User: The target is microcystin-dependent protein: MDPFLGEIRVVAFNFVPAGWAACNGASLPINQNQALFALLGTQYGGDGTTTFNLPNLPDAKTHAVAGKDTAAPVHNIIAVNGMFPSRP

The starting minibinder is: SMKIVVFELTRKGSTLPLYVYFLEEMIKKFAKFNNMTYEEVIDDIVEHYEEEGYKVKVIEEELN

A model of the two together, with the target as the first chain:
């Protein structure tokens, strides 16, 4: 399964696979995540020189996307590595 | 509120879809980086998942 960079998935499990991060507003170092920083910038926080922040997408918002009637907790994870859409 | 583009992915023989989404701003950034339109980026993502064997439905939504 080859994700696109910045792709967000809704998952029911409580761990974060390698190559992904939880959408919990955490700060990430720019020097290890330059491509993701190019997509997100500092609109979710960070100093823009050393760090930037992930979006904070709490479970309640995500169950509306995954299915309007589900009460089960789900988690948003974002791919920190991945493909870029490109012209053929 | 936050605008998103959702890709509903269904494999053949399954009734249980997988949901993948992007922030609208990411789609716009990909379009700019690749000198593509917004719609061309969406179409490229759709084509990618179709090549992996999914039926794809595109849904534009707003997170509250």

How does it sit?

Reply: Its second strand pairs with the target's, binder Tyr21 against target Ile8, while binder Phe22 lies over target Phe4, Gly6 and Glu7. Its helices cover target Phe4, Leu39, Phe84 and Pro85. All structures and outcomes here are computed, not measured.

User: Binder Met2 touches target Tyr44 and Leu57, and binder Phe33 touches target Ala38. Would it bind better or worse after M2E and F33E, plus loop swaps R11K and T15S?

Reply: Worse, the prediction says. Binder Glu2 hydrogen-bonds to target Tyr44 but leaves Leu57, and position 33 loses contact. Losing nonpolar cover probably hurts.

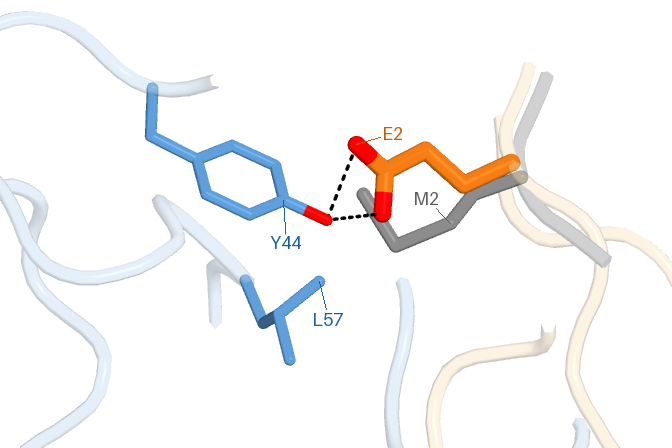
M2E, with the old side chain gray, the new one orange, and target Tyr44 and Leu57 blue. Each close-up shows one of several predicted models, with close polar atoms joined by dashes; the text counts only contacts that most of the models share.

User: Binder Phe30 meets target Leu39, Phe84 and Pro85. Is a design with V20Y, F30L, H48L and L63M tighter or looser than the parent, the best so far?

Reply: Looser, as modelled. Binder Leu30, Val41 and Asp44 all lose target Pro85, suggesting a poorer hold on that loop.

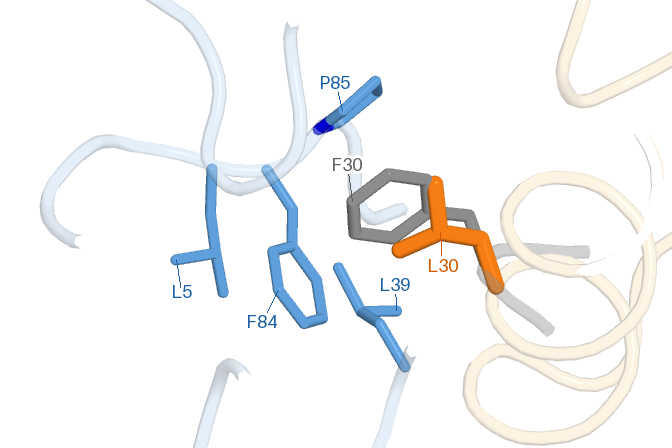
F30L beside target Leu39, Phe84 and Pro85.

User: Binder Phe22 and Met26 share target Gly6, while binder His48 meets target Phe4 and Met83. Would F22Y, M26Y and H48M mature affinity?

Reply: No, predicted affinity erodes sharply. No reliable pose emerges, so crowding by the tyrosines is only a guess.

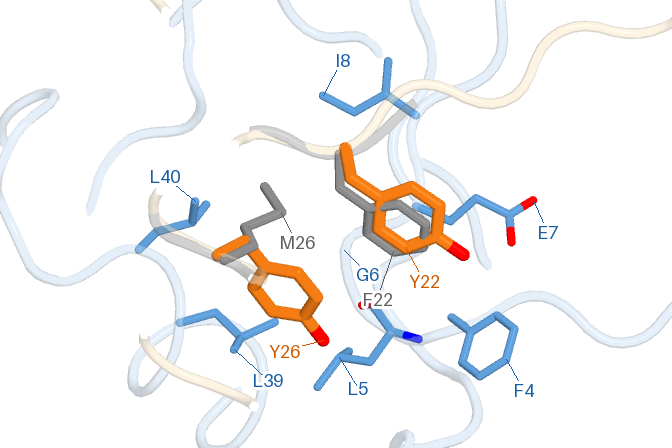
M26Y and F22Y overlaid on the parent's pose, near target Phe4, Gly6 and Leu39.

User: In the first helix, binder Glu25 hydrogen-bonds to target Gln43. Good or bad for binding: I4V, E25M and H48Q?

Reply: Neither, by prediction. Binder Met25 trades that bond for packing against target Leu40 and Gln43, while binder Gln48 keeps only target Phe4. Gains and losses may cancel.

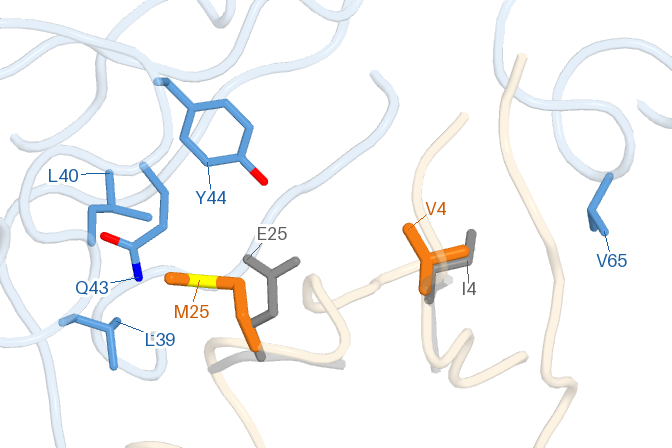
E25M and I4V with target Leu40, Gln43 and Val65.

User: Binder Phe22 rests on the target's strand and binder Phe33 on its helix. Would F22Y, F33M and E40A change binding?

Reply: Yes, it is predicted to be much weaker. Binder Tyr22 keeps its neighbours and adds a hydrogen bond to target Glu7, while binder Met33 shifts to target Phe84. Some packing on target Phe4 and Pro85 disappears elsewhere, perhaps the cost of fitting the hydroxyl.

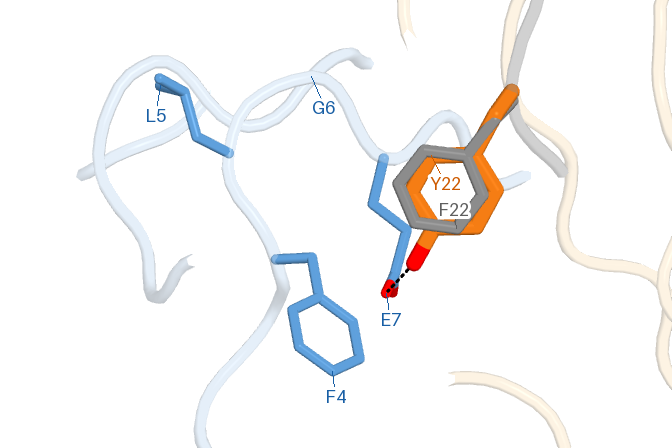
F22Y against target Phe4, Gly6 and Glu7.

User: Binder Val6 touches target Val65, and binder Lys29 bonds to the backbone of target Ala38 and Leu39. What is the verdict on V6L, E25R, K29N and V41F?

Reply: Unfavourable; computed binding drops. The binder's shorter Asn29 misses target Ala38, and its Leu6 leaves target Val65. Either could contribute.

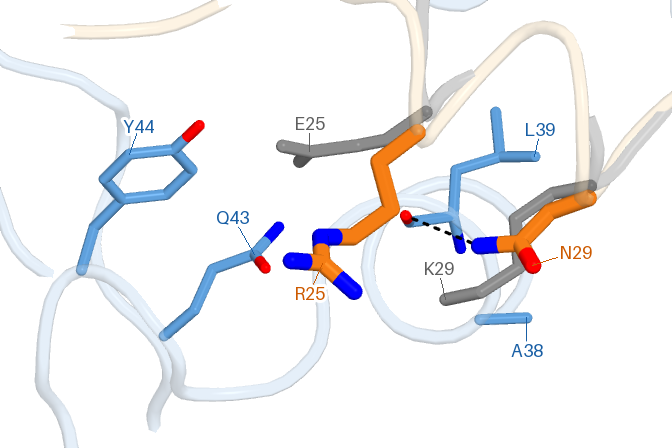
K29N and E25R near target Ala38, Leu39 and Gln43.

User: Binder Asn34 bonds to target Pro85's backbone, and binder Tyr49 to target Glu7. Is binding better or worse after F22L, F30I, N34R and Y49F?

Reply: Far worse in the prediction, with no trustworthy placement to inspect. Removing aromatic rings from the interface is one possible cause.

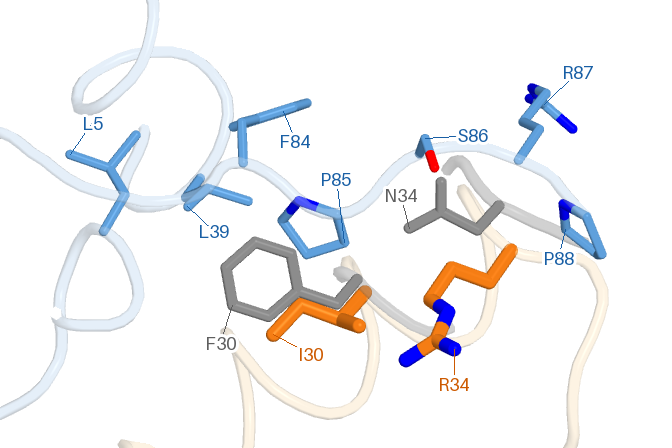
F30I and N34R near target Leu39, Phe84 and Pro85.

User: Binder Lys29 and Phe30 both touch target Leu39. Do V6K, F22Q, K29R and F30L make a tighter or looser design?

Reply: Much looser, as computed. Binder Arg29 and Leu30 preserve that packing, but binder Gln22 loses target Phe4 and Gly6, making the missing ring there a likely culprit.

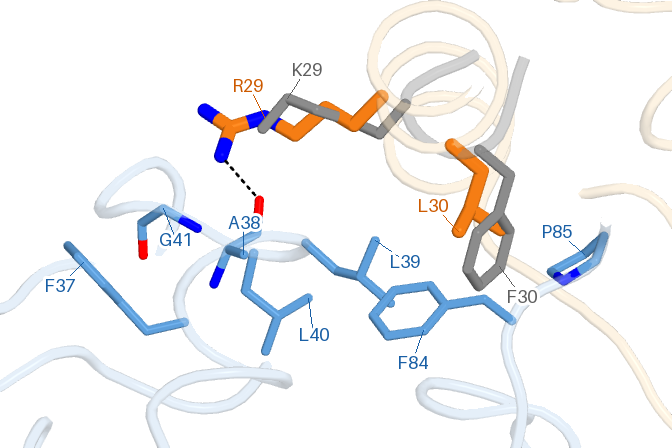
F30L and K29R beside target Ala38, Leu39 and Phe84.

User: Binder Phe22 and His48 both contact target Phe4. Would M2F, F22S and H48W count as affinity-maturing?

Reply: No, expected affinity falls steeply, and the pose is uncertain. Larger rings elsewhere apparently cannot replace the one at binder position 22.

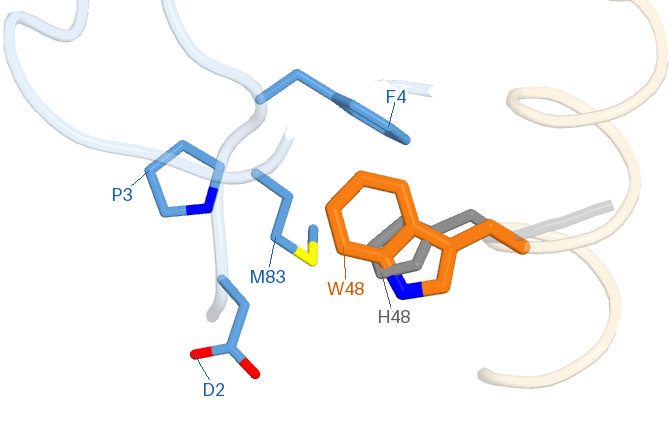
H48W overlaid on the parent's pose, near target Phe4 and Met83.

User: Binder Tyr19 grazes the target's strand, while binder Asp44 and Tyr49 bond to target Ser86 and Glu7, respectively. Good or bad: Y19Q, D44Q, Y49E and E52R?

Reply: Neither, as modelled. Both bonds go, and binder Glu49 sits near the similarly charged target Glu7. Binder Arg52 may compensate by reaching target Met1 and the backbone of Asp2.

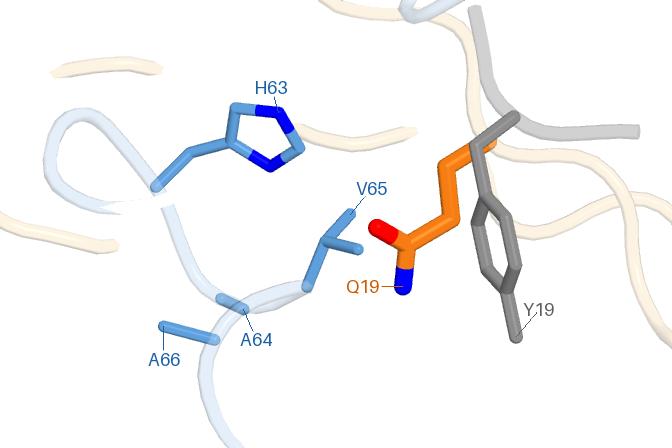
Y19Q near target His63, Val65 and Ala66.

User: Binder Met26 touches target Gly6, and binder Tyr49 meets target Phe4 and Glu7. Would M26V, N35G and Y49R make any difference?

Reply: Yes, predicted binding is stronger, and this becomes the parent. Binder Arg49 forms a salt bridge with target Glu7, bonds to Asp2's backbone and lies against Met1 and Phe4. Its length and positive charge seem to suit this patch, despite target Arg9 nearby. Credit may be shared, since binder Val26 reaches target Leu39 and binder Gly35's backbone bonds to target Arg87.

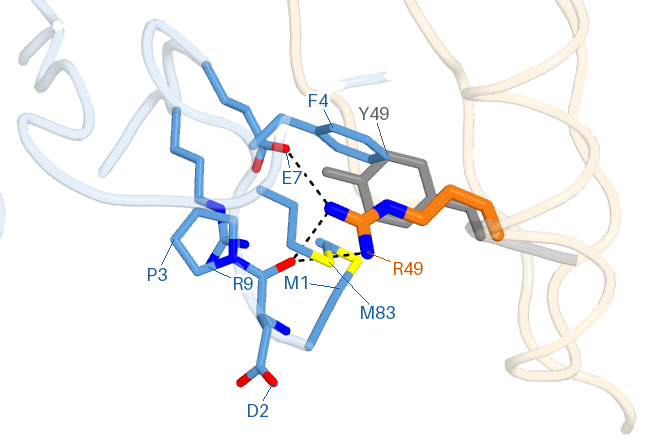
Y49R among target Met1, Asp2, Phe4, Glu7 and Arg9.

User: Binder Phe30 now touches target Leu5, Leu39, Phe84 and Pro85. How would you judge M2L, F30V, H48M and E61N?

Reply: Neutral; predicted binding is flat. Binder Val30 keeps only target Phe84, and binder Asn61 loses contact. The contacts don't explain this tolerance.

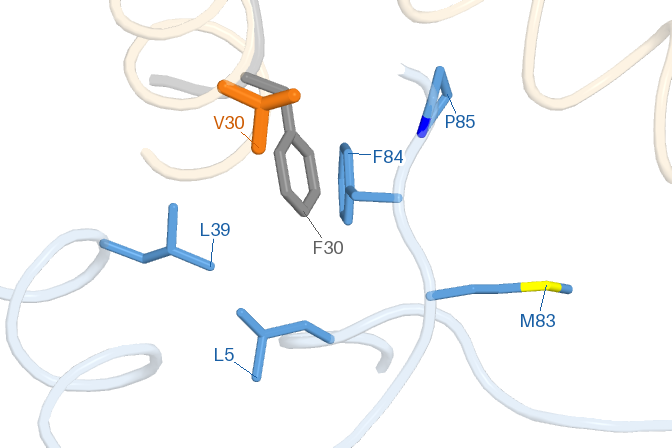
F30V with target Leu5, Leu39, Phe84 and Pro85.

User: Binder Phe22 and Arg49 both engage target Phe4 and Glu7. Better or worse after F22Y, R49H, E61R and L63M?

Reply: Much worse, by prediction. Binder Tyr22 again bonds to target Glu7, but binder His49 makes no lasting contact. Both the hydroxyl and the lost salt bridge are suspects.

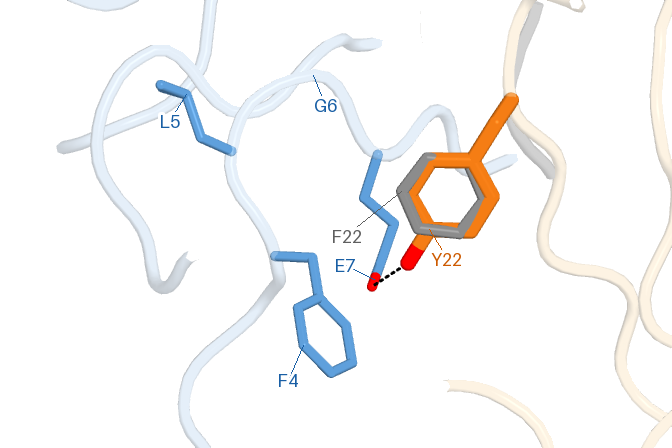
F22Y beside target Phe4, Gly6 and Glu7.

User: Binder Tyr21 hydrogen-bonds to target Asn76, and binder Leu23 touches target Ile8 and Tyr44. Tighter or looser with Y21F, L23D, E25K and D44E?

Reply: Tighter, as modelled, so these swaps carry forward. Binder Phe21 nestles against target Ile8, Val10, Leu57 and Asn76, a largely nonpolar site that may prefer a plain ring. Binder Asp23 hydrogen-bonds to target Tyr44, and binder Tyr19 extends the backbone pairing to target Val10. No swap is tested alone.

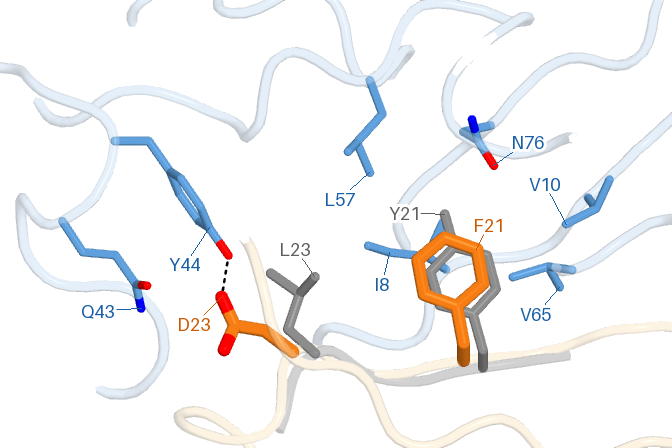
Y21F and L23D among target Ile8, Val10, Tyr44, Leu57 and Asn76.

User: Binder Tyr19 lies against target Val10 and Val65. Would T15P, Y19L and F30L mature affinity?

Reply: No, computed affinity stays flat. Binder Leu19 loses target Val65 but keeps the backbone pairing, and binder Leu30 retains the ring's partners. Leucine seems sufficient at both.

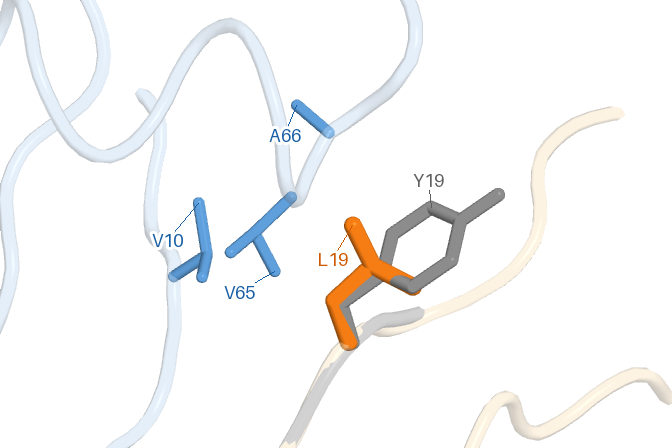
Y19L near target Val10, Val65 and Ala66.

User: Binder Asp23 bonds to target Tyr44, while binder Val26 and Phe30 cover target Leu39. Good or bad: D23H, V26M and F30D?

Reply: Very bad for predicted binding, with no dependable pose. Burying aspartate's charge in a nonpolar patch is a plausible reason.

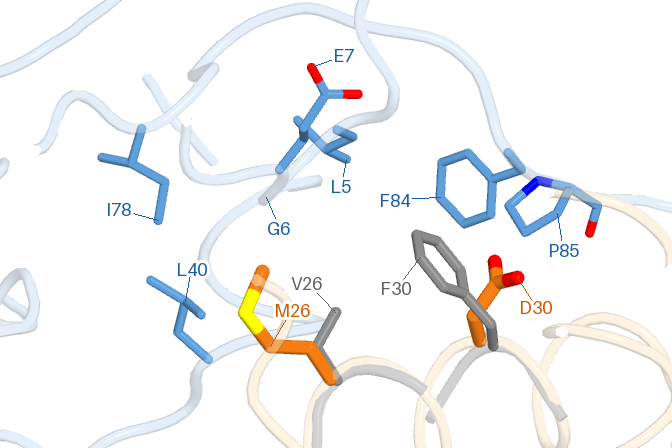
F30D and V26M overlaid on the parent's pose, near target Leu5, Phe84 and Pro85.

User: Which design is best overall, and what does this target want?

Reply: The best carries Y21F, L23D, E25K, M26V, N35G, D44E and Y49R, and is predicted to bind far better than the start: SMKIVVFELTRKGSTLPLYVFFDEKVIKKFAKFNGMTYEEVIDEIVEHREEEGYKVKVIEEELN

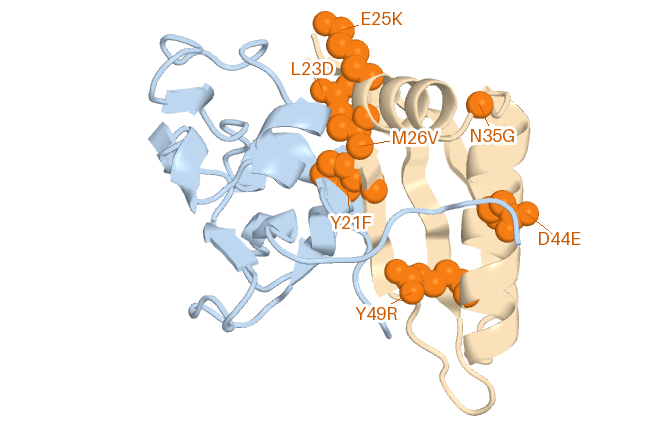
The final complex, with the target pale blue, the binder pale orange and changed side chains as orange spheres.

The predictions favor a strand paired with target Ile8 and Val10, carrying phenylalanines at binder positions 21 and 22. Every design replacing Phe22 fares far worse, even with tyrosine, though always alongside other swaps.

They also favor nonpolar side chains at binder positions 26 and 30, facing target Leu39, Phe84 and Pro85; leucine or valine can serve at 30. Binder Arg49 near target Glu7 and binder Asp23 near target Tyr44 each belong to an improved design, while binder position 48 tolerates glutamine or methionine.

The predictions argue against altering binder Phe22 and, more tentatively, against putting charge at binder position 30 or acids at positions 2 and 33.